Q: The target is ribosome-associated protein YbcJ: MATFSLGDHPHVDLCDLMKLEGWVESGAMAKIMISGGHVTVNGVKETRKRCKIVAGQKVEFDGESVTVTA

The starting antibody Fv, numbered sequentially along each chain, is: VH: EVQLVQSGAEVKKPGSSVKVSCKASGGFSKLAIVSWVRQAPGQGLEWMGGILLVYGITNYAQKFQGRVTITADESTSTAYMELSSLRSEDTAVYYCARYPVAPYRYEVSWGQGTLVTVSS VL: NFMLTQPHSVSESPGKTVTISCTRSSGSIGSRFIYWYQQRPGSAPTTVIYRTDERPSGVPDRFSGSIDSSSNSASLTISGLKTEDEADYYCQSATEEVLGLVFGGGTKLTVL

The predicted pose of the binder on its target:
């Protein structure tokens, strides 16, 4: 199970998380995938491209997943 | 992966248009991008534009804005690039390339190229 | 708006190691994946490295890719150089524009 640490930050934007995880080439592509309904947060489709992801949430795209931690 | 097969070489007059096809023999995935890249004789690779197949979203290099149109026909697994108002400097080999939205899943694949010669 | 700069040519003897650089003019080299393409005369490009350091099936393990953040560059390294490696090599990155690509100017590798 892959994890992403927030470090000292209270959250990360969903589109930035996808780019940082290397799931897409760019933040622009991440935003398109999110608004198109290809991304879930805790199993629920999320279309807000700058949705703030906090510790404990699980994000999935195209068969990949990451759990965000503090 | 699949092979990308492009249409044959063309000879065109200045001011005309050319439409090059690119067929994926095993079909395109929905999260595929088809990019068009050209190479003038003795020159490097130059991006012209691309299409995100799932939504038909296109973007074009500024140099080609207004002259290039990229489309796709899902039923035939074929992408097209049309370049209008041809000039002699448009003489080049035109390539299609398949890029993945999710680069960790697929490699980039190239078509064999289509020579377009623009001569008076 | 950035450029990828490659040496115009490099040469090396069979059996030796060559490194081809790809330097990004602005922004971090690590912000995008780097792709490397081999093109022999009269042929279409073929991919030798994707995702910065991954090899497609069928590409020998003597081809490798890396990045160096201090020089803001990517590198293609070919060890055990063979005469069939003589070709043009291009690096490529995505731009910030949707679907946008930028290519390096290409490097002619001569195997002496």
């Amino acid at each position: 199970m892959a994890t992403f640490s927030l470090g000292d930050h209270p959250h990360v934007d969903l589109c930035d998380l996808m780019k940082l995880e290397g799931w897409v080439e760019s933040g622009a592509m991440a935003k398109i995938m999110i608004s198109g309904g290809h991304v879930t947060v805790n199993g629920v489709k999320e279309t807000r491209k700058r949705c703030k992801i906090v510790a404990g949430q699980k994000v999935e795209f195209d068969g990949e997943s990451v759990t965000v931690t503090a | 992966e699949v092979q990308l097969v492009q249409s044959g070489a063309e000879v065109k007059k200045p001011g005309s248009s050319v439409k090059v096809s690119c067929k994926a023999s095993g079909g395109f995935s929905k999260l595929a991008i088809v990019s068009w890249v050209r190479q003038a004789p003795g020159q490097g690779l130059e991006w012209m534009g691309g299409i995100l197949l799932v939504y038909g979203i296109t973007n074009y290099a500024q140099k080609f804005q207004g002259r290039v149109t990229i489309t796709a026909d899902e039923s035939t697994s074929t992408a097209y690039m049309e370049l209008s108002s041809l000039r002699s400097e448009d003489t080049a080999v035109y390539y299609c390339a398949r890029y993945p939205v999710a680069p960790y899943r697929y490699e980039v694949s190239w078509g064999q190229g289509t020579l377009v010669t623009v001569s008076s | 708006n950035f450029m990828l700069t490659q040496p115009h040519s490099v040469s090396e003897s069979p059996g030796k190691t060559v490194t081809i650089s790809c330097t990004r003019s602005s922004g971090s080299i690590g912000s995008r994946f780097i792709y490397w393409y081999q093109q022999r005369p009269g042929s279409a490009p073929t991919t030798v490295i994707y995702r910065t350091d991954e090899r497609p099936s069928g590409v020998p393990d003597r081809f490798s890719g890396s990045i160096d953040s201090s020089s803001n560059s990517a590198s293609l390294t070919i060890s055990g150089l063979k005469t069939e490696d003589e070709a043009d090599y291009y690096c490529q990155s995505a731009t910030e524009e949707v679907l946008g690509l930028v290519f390096g100017g290409g490097t002619k590798l001569t195997v002496l």

A: Every structure and every effect on binding here is a computed prediction, not a measurement.

Q: Does light-chain Arg32Asn/Glu96Asp favour or disfavour binding?

A: It is predicted to favour binding, and this mutant becomes the working design. In CDR-L1, Arg32 sits near the target's Lys19, positive beside positive. Asparagine removes that pairing and hydrogen-bonds to the backbone of target Glu25. In CDR-L3, Asp96 only grazes target Ser26 and Ala28. Relief of repulsion is a plausible cause, but neighbouring contacts shift too, and neither substitution can be credited alone.

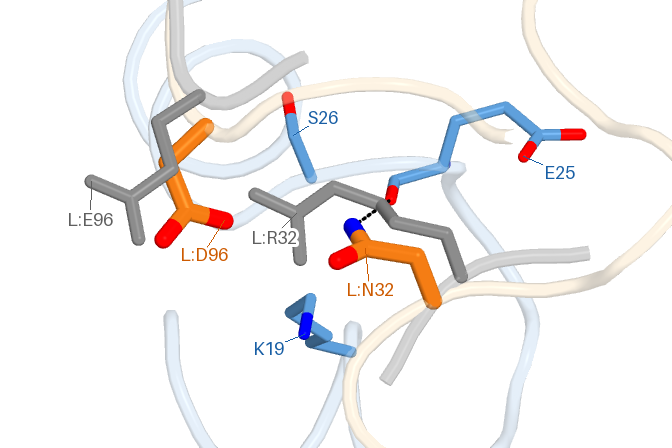
Light-chain Arg32Asn/Glu96Asp, with old side chains in gray, new ones in orange, and target Lys19, Glu25 and Ser26 in blue. Here and below, any dashes link polar atoms that lie close in one sampled model; a bond that most other predictions lack is treated as absent in the text.

Q: Where does light-chain Leu99Phe stand relative to the working design?

A: Behind it in predicted binding, so leucine stays. This CDR-L3 leucine just brushes target Met29, whereas phenylalanine rests against it. Elsewhere, heavy-chain Tyr104 loses a hydrogen bond to the backbone of target Phe61. The ring may disturb the wider fit, so added contact need not mean a better interface.

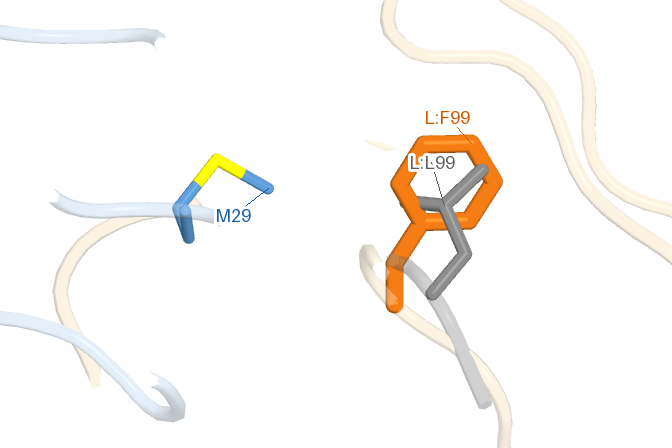
Light-chain Leu99Phe beside target Met29.

Q: Does heavy-chain Arg105Phe raise binding?

A: It doesn't; it lowers predicted binding and is dropped. Arg105, in CDR-H3, lies against target Asp62 and forms a salt bridge with it. Phenylalanine has no charge to offer the carboxylate and finds no lasting contact, which probably accounts for the decline.

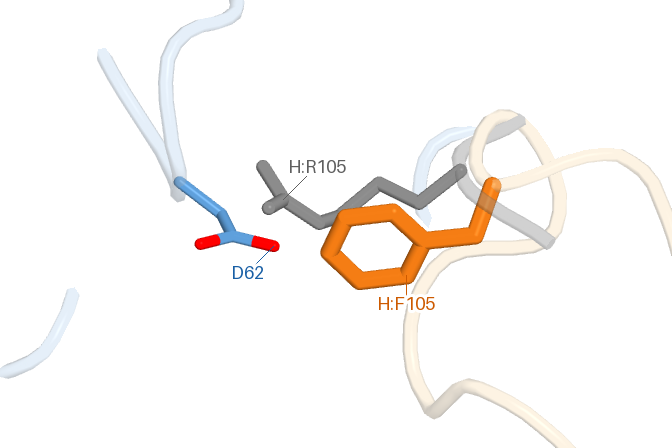
Heavy-chain Arg105Phe with target Asp62.

Q: Does heavy-chain Leu52Val compromise recognition of the target?

A: Yes, modelled recognition suffers badly, and leucine is kept. From CDR-H2, Leu52 nestles against Met29 on a target helix. Valine is also hydrophobic, but it is a carbon shorter and hardly reaches the methionine, so length appears to matter. The bond from heavy-chain Tyr104 to the target's Phe61 backbone also disappears.

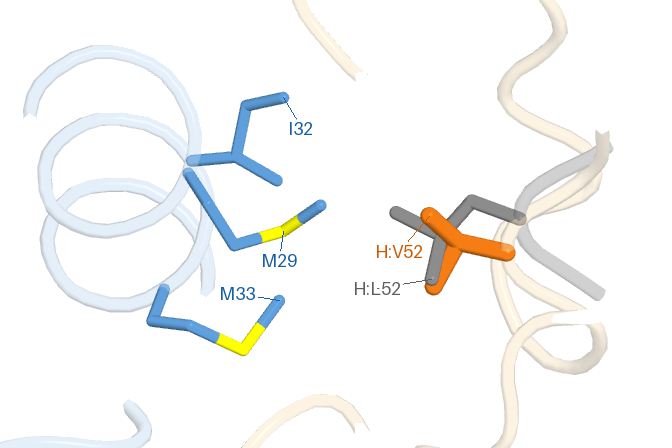
Heavy-chain Leu52Val with target Met29, Ile32 and Met33.

Q: Does heavy-chain Tyr55Pro leave binding intact?

A: No, it is expected to impair binding, so tyrosine remains. This CDR-H2 residue does two jobs, covering target Ile32 and hydrogen-bonding to target His38. Proline has neither the reach nor the hydroxyl, and holds no stable contact. Heavy-chain Leu31 picks up contact with His38, apparently too little to compensate.

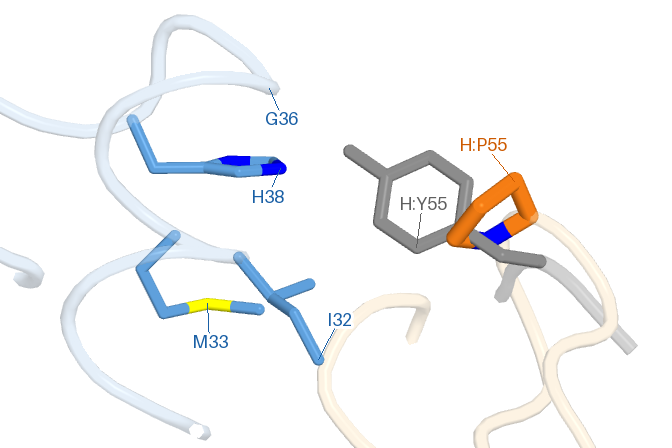
Heavy-chain Tyr55Pro with target Ile32, Met33, Gly36 and His38.

Q: Is light-chain Ala94Ser favourable or unfavourable for binding?

A: Favourable, by prediction, and it joins the working design. Alanine at this CDR-L3 position already sits against target Glu25. Serine preserves that contact and adds a hydrogen bond to the glutamate with little extra bulk. That likely explains the gain, which comes even though heavy-chain Tyr104 loses its bond to the target's Phe61 backbone.

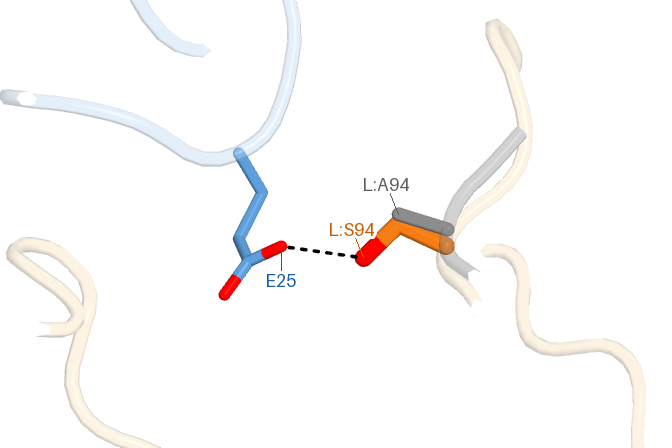
Light-chain Ala94Ser beside target Glu25.

Q: How does heavy-chain Ala102Asn compare with the working design?

A: It is far ahead in computed binding and is carried forward. The small CDR-H3 alanine only skims target Trp23, Phe61 and Asp62. Asparagine settles against all three and hydrogen-bonds to the Asp62 backbone, suggesting that it fills underused space while supplying a polar partner. Its heavy-chain neighbours gain contacts too, Pro103 with target Trp23 and Tyr104 with target Gly22, although light-chain Ser94 gives up its hydrogen bond to target Glu25.

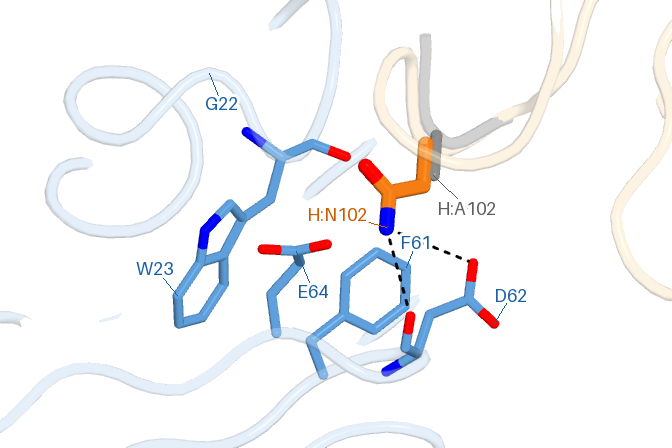
Heavy-chain Ala102Asn with target Gly22, Trp23, Phe61, Asp62 and Glu64.

Q: Does heavy-chain Val34Ile increase binding?

A: It doesn't; predicted binding is about flat, and valine stays. Neither side chain at this CDR-H1 position makes sustained contact with the target, so the extra carbon presumably has little to act on.

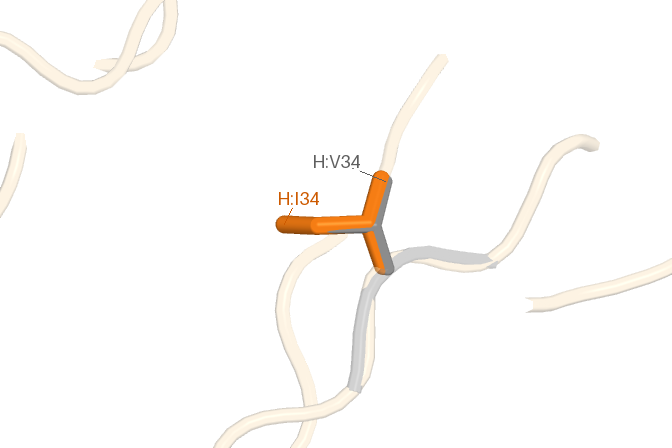
Heavy-chain Val34Ile, with no target residue near enough to draw.

Q: Is recognition compromised by heavy-chain Tyr55Gln/Asn102Met?

A: Yes, severely in the prediction, and neither substitution is kept. Gln55 trades tyrosine's hold on target Ile32 and His38 for glancing contacts. Met102 still meets target Trp23 and Phe61 and reaches Glu64, but it loses contact with Asp62, including the backbone hydrogen bond. Both changes remove a polar interaction and could contribute; their shares cannot be separated.

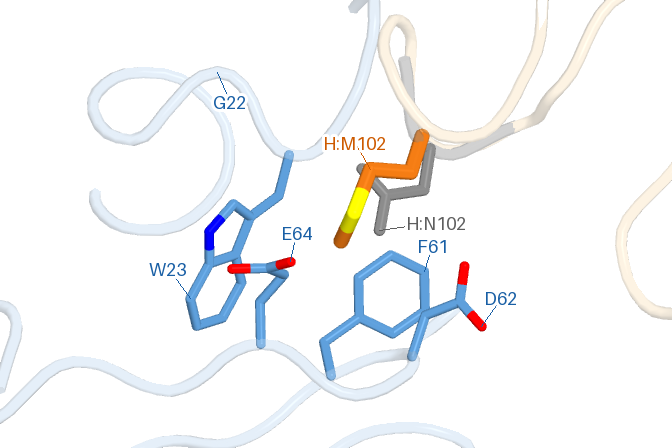
Heavy-chain Asn102Met with target Gly22, Trp23, Phe61, Asp62 and Glu64.

Q: Is binding left intact by light-chain Glu97Asn?

A: Yes, computed binding is essentially untouched, and the working design keeps glutamate. Either residue at this CDR-L3 position makes only faint contact with target Ser26, so the negative charge seems to contribute little.

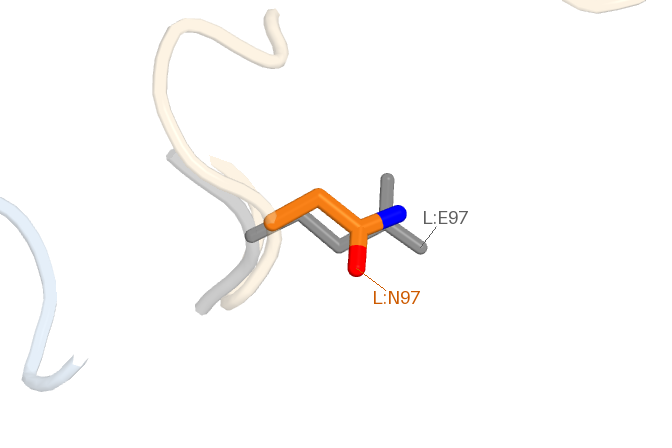
Light-chain Glu97Asn, with no target residue close enough to show.

Q: Does heavy-chain Asn102Asp help or hinder binding?

A: It is predicted to hinder it, so asparagine stays. Aspartate has nearly the same shape but puts a negative charge beside target Asp62 and Glu64. It also loses the contact with target Trp23 and the hydrogen bond to the Asp62 backbone. Repulsion and the missing amide donor are the likely reasons this acidic patch prefers asparagine.

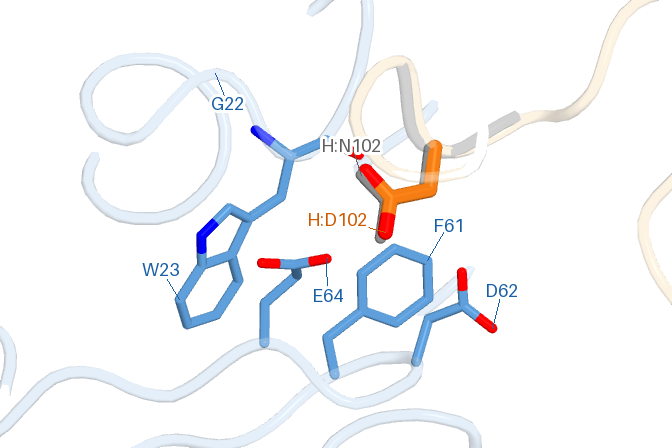
Heavy-chain Asn102Asp with target Gly22, Trp23, Phe61, Asp62 and Glu64.

Q: Where does the light-chain Phe33Tyr mutant stand against the working design?

A: About level in modelled binding, so it is not adopted. Both rings lie against target Gly22 from CDR-L1, and tyrosine adds a hydrogen bond to that glycine's backbone. The contacts don't explain why this brings no benefit; perhaps the bond merely replaces one to water.

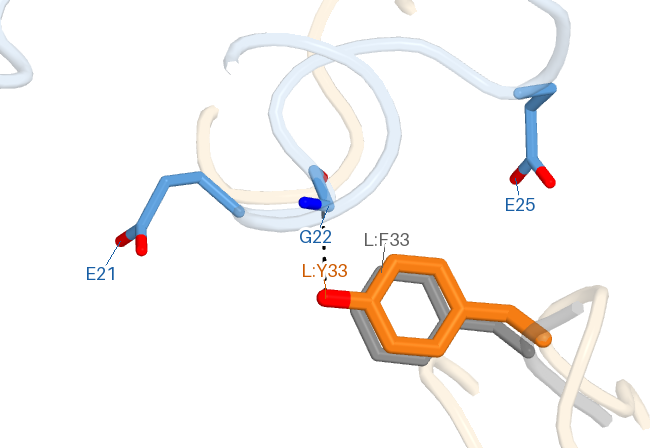
Light-chain Phe33Tyr with target Glu21, Gly22 and Glu25.

Q: Does light-chain Glu97Ser raise binding?

A: It doesn't; expected binding is much the same, and glutamate again stays. Serine only brushes target Ser26, as glutamate and asparagine do. Three different side chains faring alike suggests a tolerant position at the edge of the interface.

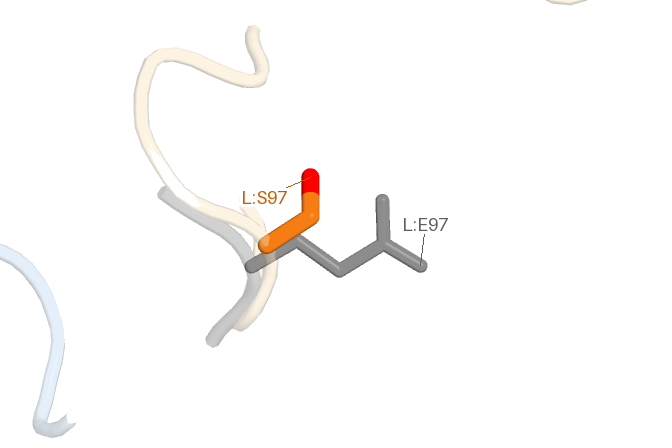
Light-chain Glu97Ser, with no target residue within drawing range.

Q: Does Tyr104Arg/Ser94Ile, the first heavy-chain and the second light-chain, compromise recognition?

A: Yes, predicted recognition falls sharply, and the pair is discarded. In CDR-H3, Tyr104 spans target Gly22, Trp23 and Glu64. Arginine loses Gly22 but forms a salt bridge with Glu64 and a hydrogen bond to the target's Glu21 backbone. Ile94 still touches target Glu25. Meanwhile, heavy-chain Asn102 lets go of target Asp62, and light-chain Asn32 loses its bond to the Glu25 backbone. These indirect losses may outweigh the new bonds, though neither substitution can be singled out.

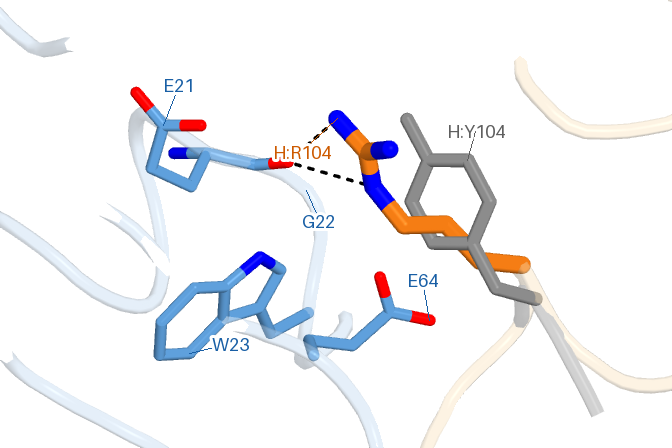
Heavy-chain Tyr104Arg with target Glu21, Gly22, Trp23 and Glu64.

Q: Does heavy-chain Tyr104Leu leave binding intact?

A: No, it impairs computed binding, so tyrosine is retained. Leucine keeps contact with target Glu64 but not Gly22 or Trp23, and heavy-chain Asn102 again loses its hold on target Asp62. New polar contacts elsewhere, including a salt bridge from heavy-chain Arg105 to Glu64, apparently fall short. The broad aromatic ring may both cover this surface and help position the loop.

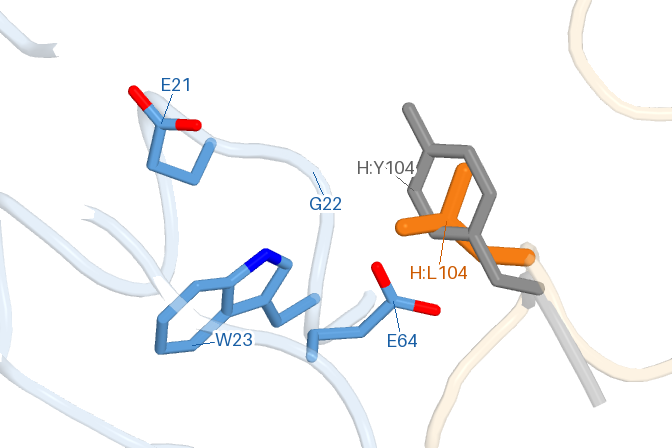
Heavy-chain Tyr104Leu with target Glu21, Gly22, Trp23 and Glu64.

Q: Does heavy-chain Leu31Ile/Asn102Ala favour or disfavour binding?

A: It strongly disfavours predicted binding and is not kept. In CDR-H1, Leu31 touches target Met33, Phe61 and Asp62, while isoleucine retains only Met33. Ala102 goes back to skimming target Trp23, Phe61 and Asp62, without the backbone hydrogen bond. Since Ala102Asn alone brings a large gain, reversing it probably explains much of the drop; the cost of Ile31 by itself is unknown.

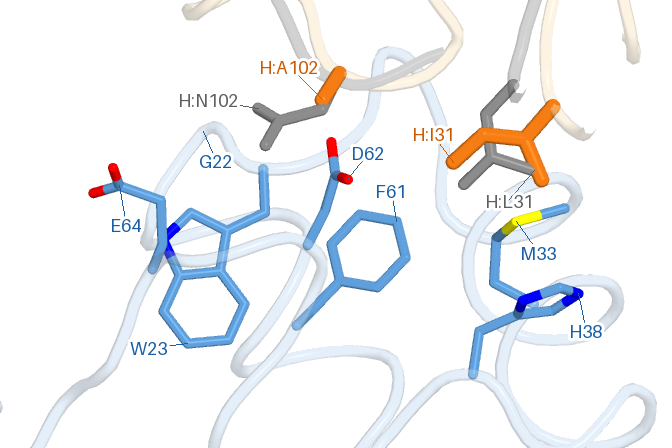
Heavy-chain Leu31Ile/Asn102Ala with target residues including Trp23, Met33, Phe61 and Asp62.

Q: Which design ranks best overall?

A: The one carrying heavy-chain Ala102Asn and light-chain Arg32Asn/Ala94Ser/Glu96Asp. It is predicted to bind far better than the starting design, and its interface is modelled with confidence. Its sequence is: VH: EVQLVQSGAEVKKPGSSVKVSCKASGGFSKLAIVSWVRQAPGQGLEWMGGILLVYGITNYAQKFQGRVTITADESTSTAYMELSSLRSEDTAVYYCARYPVNPYRYEVSWGQGTLVTVSS VL: NFMLTQPHSVSESPGKTVTISCTRSSGSIGSNFIYWYQQRPGSAPTTVIYRTDERPSGVPDRFSGSIDSSSNSASLTISGLKTEDEADYYCQSSTDEVLGLVFGGGTKLTVL

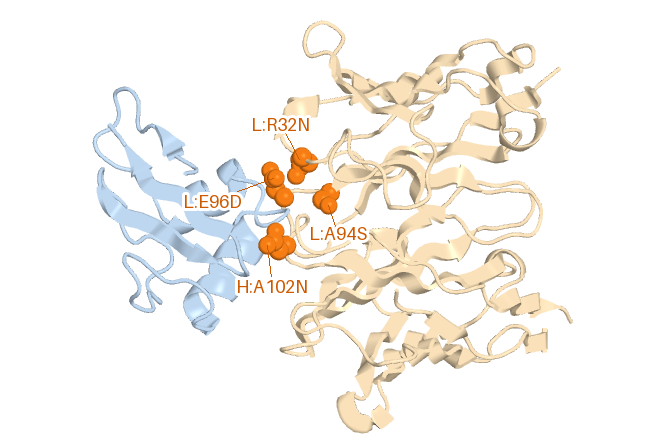
The whole final complex, with the target pale blue, the binder pale orange and side chains that differ from the start as orange spheres.

Q: What does this target want from a binder?

A: Around target Trp23, Phe61, Asp62 and Glu64, the predictions favour a heavy-chain CDR-H3 with a neutral amide at Asn102, an aromatic ring at Tyr104 and a positive charge at Arg105.

Along the target helix bearing Met29, Ile32 and Met33, they favour hydrophobic side chains with enough reach, notably heavy-chain Leu52 and Tyr55, the latter also bonding to target His38. Heavy-chain Leu31, Ile57 and Val101 and light-chain Val98 complete that cover, though none is varied alone.

Near target Glu25, the favoured design has neutral polar residues: light-chain Asn32, Tyr35 and Ser94. Heavy-chain position 34 and light-chain positions 33 and 97 tolerate the substitutions tried, without gain.

The predictions argue against an acid at heavy-chain 102, a shorter side chain at heavy-chain 52, giving up either heavy-chain tyrosine at 55 or 104, and a bulky ring at light-chain 99. More tentatively, they also disfavour a positive charge beside target Lys19.